# Mutations in a nanobody modelled against Shewanella Type_III_yscG

The target is the bacterial type II secretion system chaperone protein (Type_III_yscG) from Shewanella.

Target sequence: MKIETKKLLAELAMIAIGQHQYSQAESIAASLSSDSQFTEIVASIRSLSLMNRGQYQAALDLLEPLALEHQDLICFTVLCADELGLATKLDFWLAKAAQSSSQSLQAFATSYQAP

Starting nanobody, the first template: EVQLVESGGGVVQPGGSLRLSCAASGFTISSRAMYWYRQAAGIERELIASIRRSGRTNYVDSVKGRFTISRDNSENTMYLQMNSLRAEDTGLYYCAKADTLVFDGGLVYERVDYWGQGTLVTVSS

Here is the predicted structure of the unmutated complex.
């Protein structure tokens, strides 16, 4: 399967989650999970699906082993830690977001910390 | 059926105070992140305050120290206490409930699924 087709499938999985079609999103994630180039987006699909179903701890458990090396996952970890009331983890991941190379993730961290 | 009904808007002088209410039905208000948005004439709605399930609150800089979001679970109602009101606070105030997290552009966003009808706040001398 070409990389462009896999990227399209990942986008469709995200749309499916937004329509509460979680089994379809998981089928796509499973088909992509054998490709290490898609580790970050597979974790994004699975964690977003869990978060939409209120399963924030399962999402955080999935995310934390990966988020130091995959900056697009940091946004997910922040939201999970906040929903779970884990203040120390929330502060840690907000600091990582602020230190990231992504301008949008930095802006997210700045607006999020405004008490 | 989910419903959000705002109340408490009115006309107030600069420096005055108002308390807005958002009565929720069809869900438990403490089970969701809840938001206040405002819309001045000719611009898009802006998020001004949030309260998460955990109770964590956030505010935009223009209202920090002046506005306080809170909720009363026994009345299933969210509030916005607005103090030291200014002319630029004039607008239509909405409460909002987001049910859906979406991922786009490398970030997770909360999609607002339900809006109230809004309550008008006018700050004029």
């Amino acid at each position: 399967m070409k990389i462009e087709t896999k990227k399209l499938l990942a986008e469709l999985a995200m749309i499916a989650i937004g329509q509460h079609q979680y089994s379809q999103a998981e089928s796509i994630a499973a088909s992509l999970s054998s490709d290490s180039q898609f580790t970050e987006i597979v974790a994004s699909i699975r964690s977003l699906s869990l978060m939409n179903r209120g399963q924030y701890q399962a999402a955080l458990d999935l995310l934390e082993p990966l988020a130091l090396e995959h900056q697009d996952l940091i946004c997910f970890t922040v939201l999970c830690a906040d929903e779970l009331g884990l203040a120390t983890k929330l502060d840690f991941w907000l600091a990582k977001a602020a230190q990231s190379s992504s301008q949008s993730l930095q802006a997210f961290a700045t607006s999020y910390q405004a008490p | 059926e989910v419903q959000l009904v705002e109340s408490g808007g009115g006309v107030v002088q600069p420096g005055g105070s108002l308390r807005l209410s958002c009565a929720a039905s069809g869900f438990t208000i403490s089970s969701r992140a809840m938001y206040w948005y405002r819309q001045a004439a000719g611009i898009e709605r802006e998020l001004i305050a949030s309260i998460r399930r955990s109770g964590r609150t956030n505010y935009v800089d223009s209202v920090k120290g002046r506005f306080t979001i809170s909720r009363d679970n026994s009345e299933n109602t969210m509030y916005l206490q607005m103090n030291s009101l200014r002319a630029e606070d004039t607008g239509l105030y909405y409460c909002a409930k987001a049910d859906t997290l979406v991922f786009d552009g490398g970030l997770v966003y909360e999609r607002v699924d339900y809006w109230g009808q809004g309550t008008l706040v006018t700050v004029s001398s």

All structures and binding outcomes described here are computed predictions, and none has been measured.

(1) Mutating threonine 100 to serine and phenylalanine 103 to tyrosine gives a mutant inferior by the score. Thr100 packs against target Gly18 and His20, whereas serine, lacking the methyl group, only grazes target Asn52. Tyr103 keeps the contacts with target Met14 and Phe76, while binder Arg53 loses its salt bridge to target Glu83.

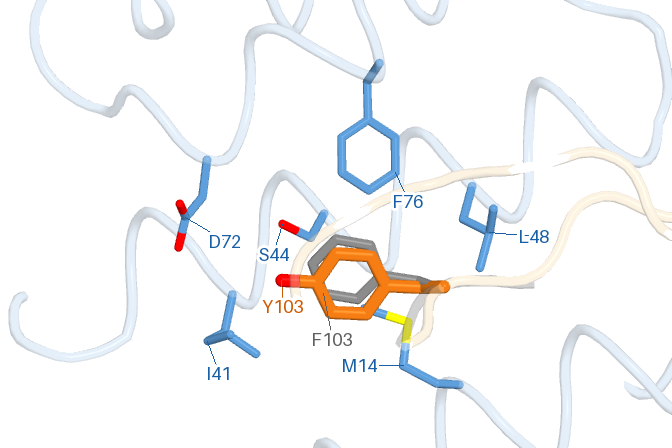
Phenylalanine 103 (gray, old) to tyrosine (orange, new), with target residues including Met14 and Phe76 in blue. The close-ups each come from a single predicted structure, whose polar contacts are dashed; some don't hold up in repeat predictions, and the text doesn't count them.

(2) With phenylalanine 103 to asparagine and valine 108 to glycine, the mutant is far inferior by the score and cannot be placed reliably. The original pair covers target Met14, Cys75, Phe76 and Leu79, a hydrophobic surface that an amide and a glycine probably cannot fill.

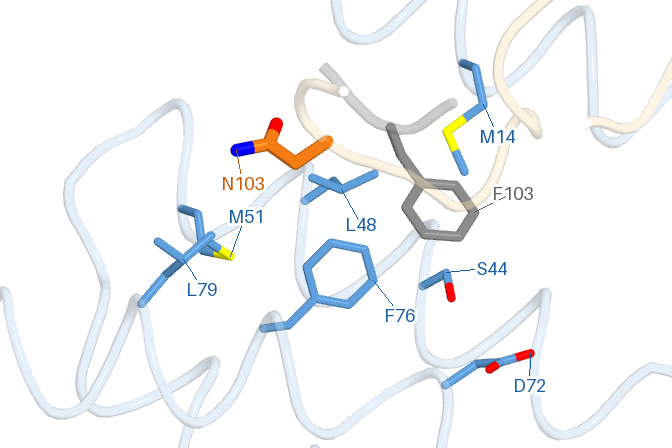
Phenylalanine 103 to asparagine, with target Met14, Phe76 and Leu79.

(3) Threonine 100 to phenylalanine, paired with phenylalanine 103 to tyrosine, is inferior by the score. Phe100 adds packing against target Ile17 and Asn52, and Tyr103 keeps its partners. However, binder Arg111 loses its hydrogen bond to the target Gly18 backbone, possibly displaced by the added bulk.

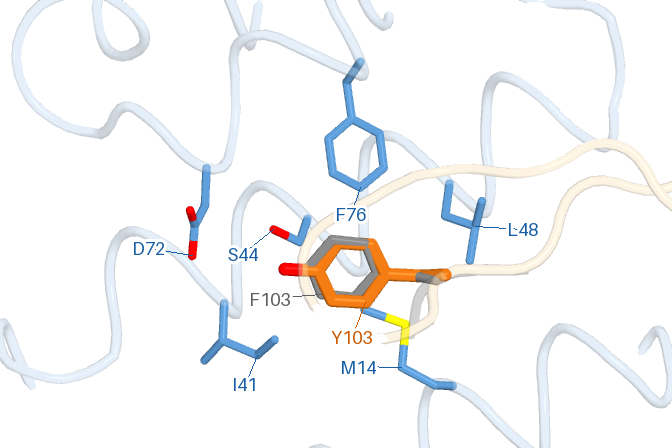
Phenylalanine 103 to tyrosine, with target Met14, Leu48 and Phe76.

(4) Changing arginine 52 to methionine and arginine 56 to tryptophan leaves the mutant inferior to the template. Uncharged Met52 gives up a salt bridge to target Asp82, plus a hydrogen bond and packing with target Tyr112. Trp56 replaces glancing contacts with packing against target Ala114, apparently too little compensation.

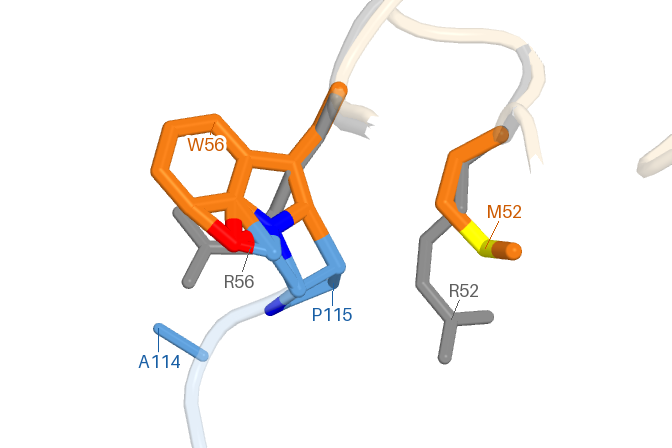
Arginine 56 to tryptophan and arginine 52 to methionine, with target Ala114 and Pro115, the template overlaid on the new pose.

(5) Arginine 53 to proline with glycine 105 to proline is far inferior by the score, and no dependable pose emerges. In the template, Arg53 pairs with target Glu83 and Gly105 brushes target Ser104. The prolines remove that charge and may distort both loops.

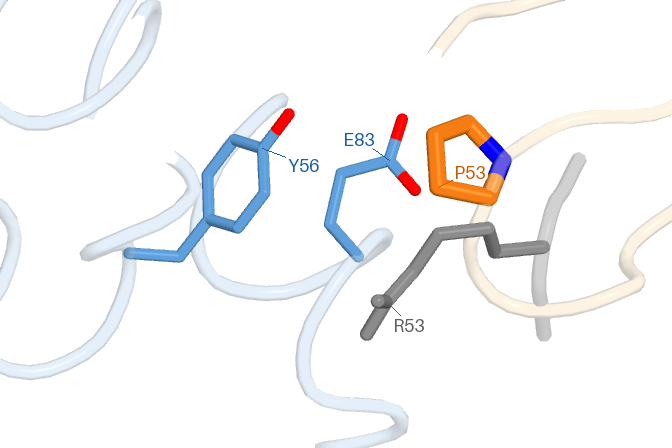
Arginine 53 to proline, with target Tyr56 and Glu83.

(6) The mutant carrying arginine 56 to glutamine and leucine 107 to glutamate scores as inferior. Gln56 hydrogen-bonds to the target Tyr112 backbone, but Glu107 abandons leucine's contacts with target Cys75, Ser104, Leu105 and Phe108. A carboxylate probably suits this largely nonpolar patch poorly.

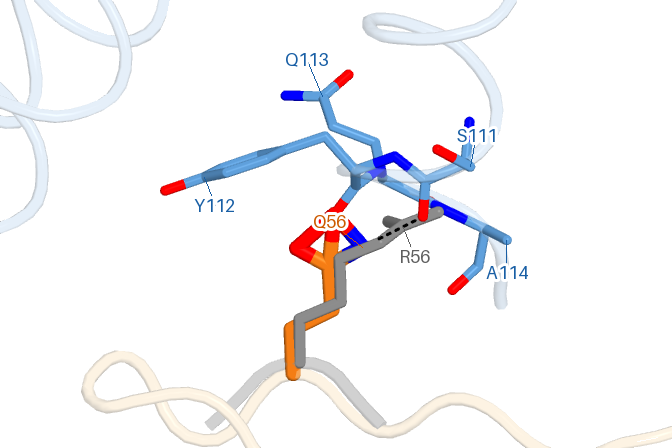
Arginine 56 to glutamine, with target Tyr112 and Gln113, the template overlaid on the new pose.

(7) Threonine 100 to isoleucine plus glycine 105 to alanine is inferior by the score. Ile100 trades target His20 for Asn52, binder Asp99 gains a hydrogen bond to that histidine, and Ala105 makes no lasting contact. These changes do not clearly explain the result.

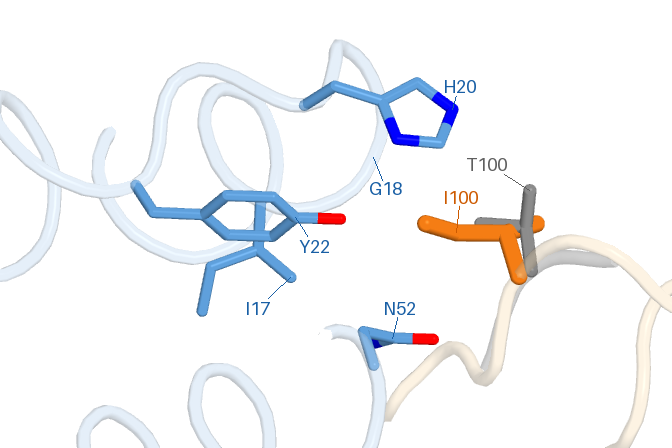
Threonine 100 to isoleucine, with target Gly18, His20 and Asn52.

(8) Mutating arginine 52 to lysine and arginine 56 to tyrosine yields an inferior score. Tyr56 lies along target Tyr112 to Pro115, but Lys52 holds neither Asp82 nor Tyr112 of the target. Charge alone may not replace arginine's flat, hydrogen-bonding guanidinium group.

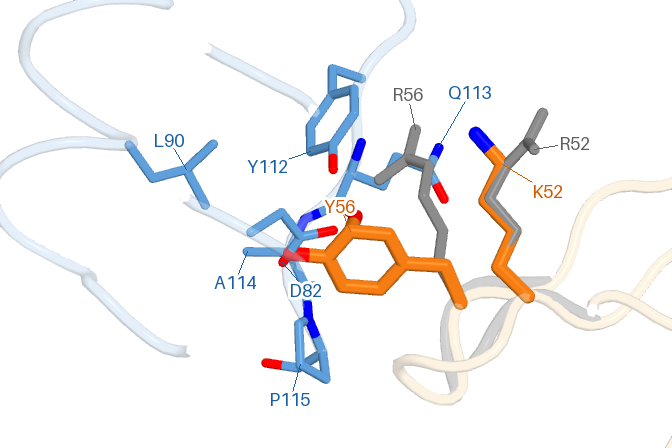
Arginine 56 to tyrosine and arginine 52 to lysine, with target Asp82 and Tyr112 to Pro115, the template overlaid on the new pose.

(9) Leucine 101 to tyrosine with glycine 105 to glutamine is superior by the score and becomes the template. Tyr101 keeps leucine's packing against target Met51 and its backbone hydrogen bond to target Asn52. It adds packing against target Asn52, Tyr56 and Leu79, and hydrogen bonds to target Tyr56 and Glu83. Gln105 has no stable partner, so the hydroxyl-bearing ring, suited to this partly polar surface, is the likelier contributor.

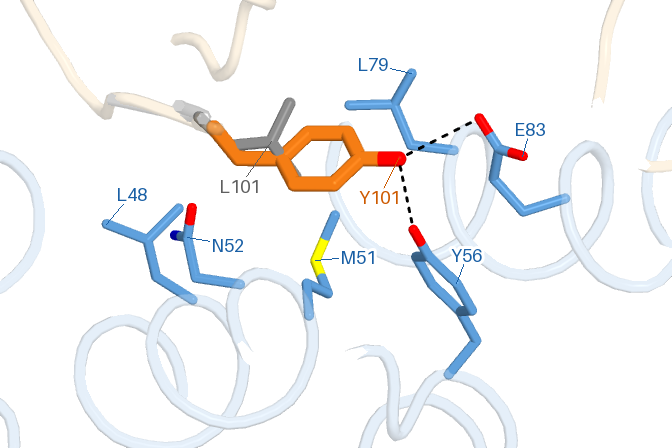
Leucine 101 to tyrosine, with target Met51, Asn52, Tyr56, Leu79 and Glu83.

(10) With arginine 32 to tyrosine and arginine 52 to tyrosine, the mutant is far inferior by the score. Neither ring engages the target steadily. Arg32 only skims target Met51 and Tyr56, so the greater cost is probably losing Arg52's salt bridges to target Asp82 and Glu83.

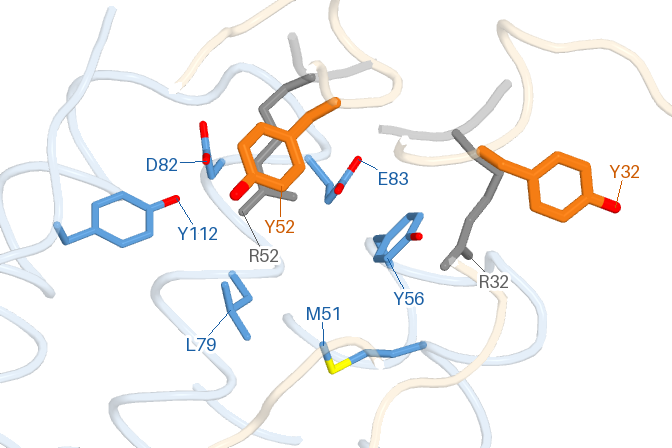
Arginines 32 and 52 to tyrosine, with target Tyr56, Asp82 and Glu83.

(11) Arginine 56 to lysine, combined with tyrosine 59 to tryptophan, scores as inferior. Lys56 preserves a salt bridge to target Asp82 but loses packing against target Leu90, while Trp59 reaches target Pro115. Binder Arg52 also loses its bridge to target Glu83, which may contribute.

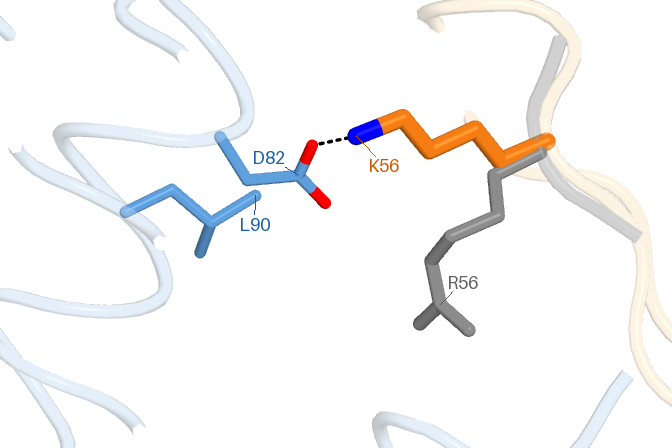
Arginine 56 to lysine, with target Asp82 and Leu90, the template overlaid on the new pose.

(12) Changing arginine 53 to serine and threonine 100 to isoleucine makes the mutant far inferior by the score, with no trustworthy pose. In the template, Arg53 rests on target Tyr56, and Thr100 on target Gly18 and His20. Ile100 accompanies a smaller decline in mutant 7, hinting that Arg53 matters.

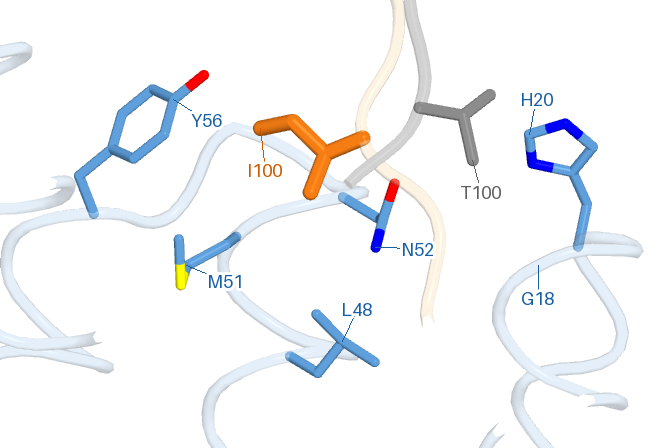
Threonine 100 to isoleucine, with target Gly18, His20 and Asn52, the mutant overlaid on the template's pose.

(13) Serine 54 to aspartate with asparagine 58 to aspartate is inferior by the score. Both original residues touch the target only lightly, as does Asp58. Asp54, however, sits close to target Asp82, where repulsion is likely.

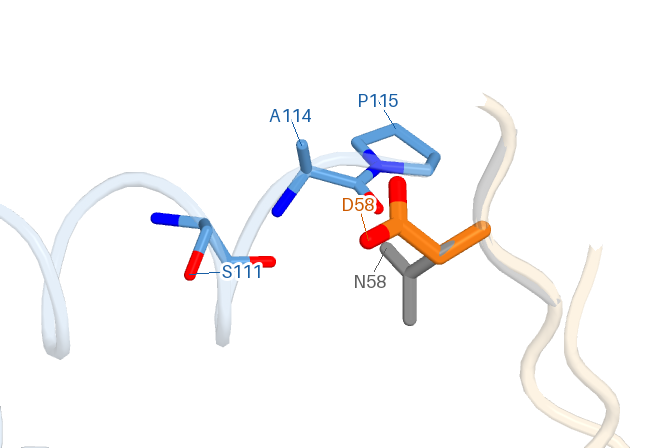
Asparagine 58 to aspartate, with target Ser111, Ala114 and Pro115, the template overlaid on the new pose.

(14) Asparagine 58 to leucine plus phenylalanine 103 to tyrosine is about level with the template by the score and is not retained. Position 58 stays peripheral, and Tyr103 meets target Met14, Leu48 and Phe76 as phenylalanine does. The hydroxyl seems tolerated here but finds no partner.

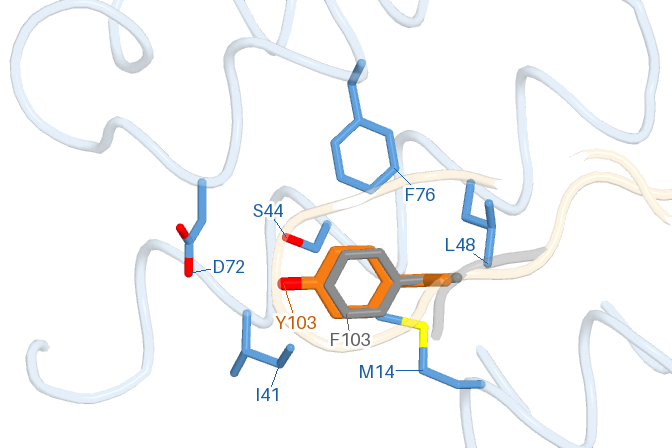
Phenylalanine 103 to tyrosine, with target Met14, Leu48 and Phe76.

(15) Mutating aspartate 104 to isoleucine and glutamate 110 to aspartate gives a superior score and a new template. Position 104 has no steady contact before or after, and position 110 remains near the like charge of target Glu83. Binder Arg53 gains a hydrogen bond to that glutamate's backbone, while binder Thr100 and Arg111 release target Gly18. The contacts offer no clear explanation, though less negative charge may suit this acidic site.

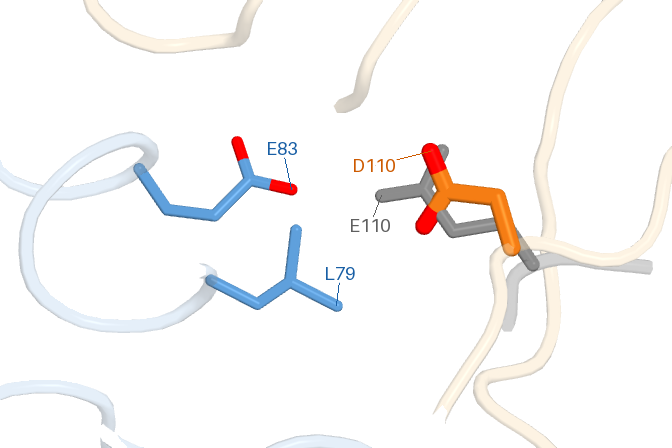
Glutamate 110 to aspartate, with target Leu79 and Glu83.

(16) Arginine 53 to lysine, with aspartate 110 back to glutamate, is inferior by the score. Lys53 keeps its backbone hydrogen bond to target Glu83 but loses arginine's bond to that residue's backbone and its packing against target Tyr56. Glu110 remains near the same like charge, so the missing guanidinium is a plausible cause.

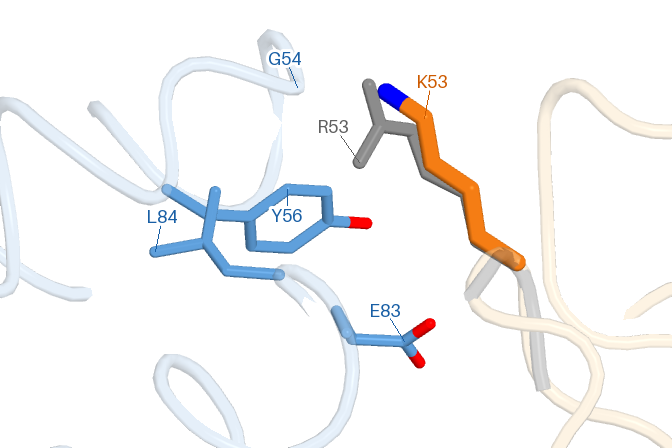
Arginine 53 to lysine, with target Tyr56 and Glu83.

(17) The mutant with tyrosine 101 to leucine and phenylalanine 103 to tyrosine scores as inferior. Leu101 retains target Met51 and Asn52 but forfeits target Tyr56, Leu79 and Glu83, while Tyr103 loses target Ile41. Read with mutants 9 and 14, this suggests that Tyr101 is valuable.

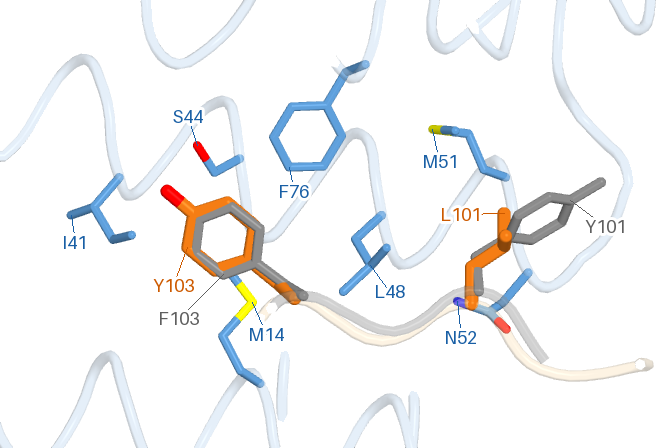
Tyrosine 101 to leucine and phenylalanine 103 to tyrosine, with target Met14, Met51, Asn52 and Phe76.

(18) Arginine 56 to histidine with leucine 107 to glycine is superior by the score, and both mutations are kept. His56 still packs against target Asp82, with a hydrogen bond replacing the salt bridge, and binder Arg52 also loses its bridge to that residue. Gly107 largely vacates target Cys75 and Phe108, which gain contacts with binder Phe103 and Tyr109, respectively. Glycine may let the loop resettle, without the charge introduced in mutant 6.

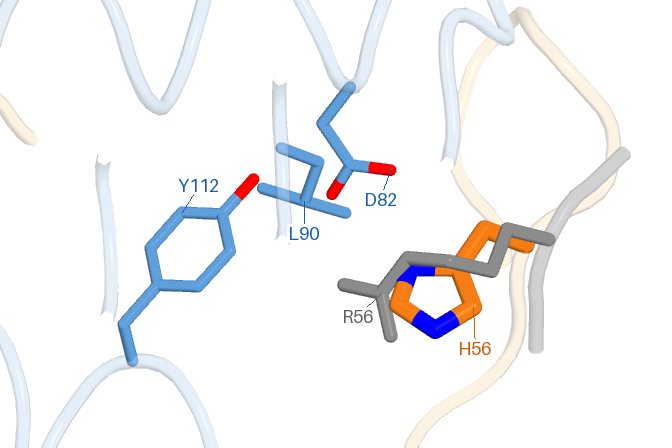
Arginine 56 to histidine, with target Asp82, Leu90 and Tyr112.

(19) With arginine 52 to serine and arginine 53 to valine, the mutant is far inferior by the score. Ser52 touches target Glu83 but cannot form arginine's salt bridge, and Val53 keeps only a backbone hydrogen bond to it. Binder Tyr101 also loses its bond to that glutamate, probably leaving the acid poorly complemented.

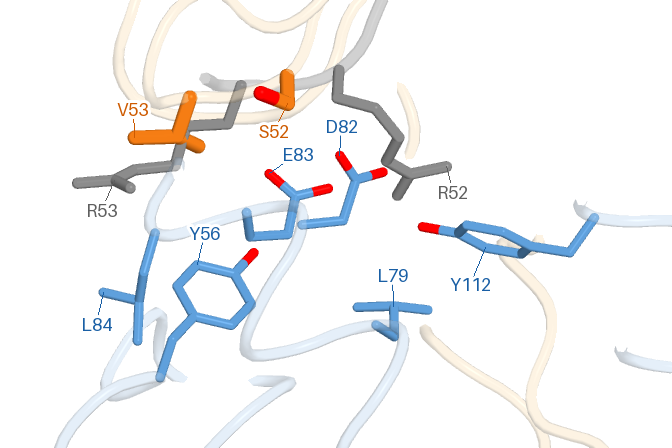
Arginine 52 to serine and arginine 53 to valine, with target Tyr56, Asp82 and Glu83.

The best design is mutant 18, which carries His56, Tyr101, Ile104, Gln105, Gly107 and Asp110. It is far superior to the starting nanobody by the score, and its interface is predicted with confidence.

Final sequence: EVQLVESGGGVVQPGGSLRLSCAASGFTISSRAMYWYRQAAGIERELIASIRRSGHTNYVDSVKGRFTISRDNSENTMYLQMNSLRAEDTGLYYCAKADTYVFIQGGVYDRVDYWGQGTLVTVSS

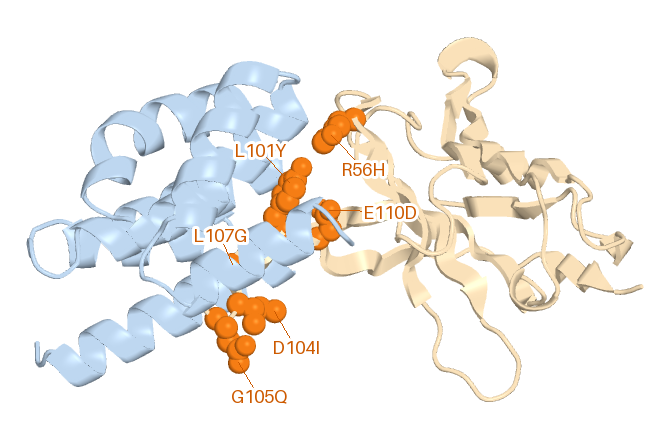
The final complex, with the target pale blue, the binder pale orange and side chains that differ from the start as orange spheres.

Because every mutant carries paired mutations, preferences at single positions are inferred. Around target Asp82 and Glu83, the predictions favor arginines at binder positions 52 and 53 in CDR2 (numbered sequentially along the chain), with a hydrogen-bonding histidine at 56. In CDR3, they favor Tyr101 spanning target Met51, Tyr56 and Glu83, and hydrophobic Phe103 and Val108 covering target Met14, Cys75, Phe76 and Leu79. Binder position 107 can be small when neighbors such as Tyr109 take over its packing.

The predictions argue against replacing either arginine, even with lysine, and against acids at binder positions 54 or 107, prolines at 53 and 105 together, or stripping the hydrophobic side chains from 103 and 108. No mutant that replaces Thr100 or adds a hydroxyl to Phe103 is favored.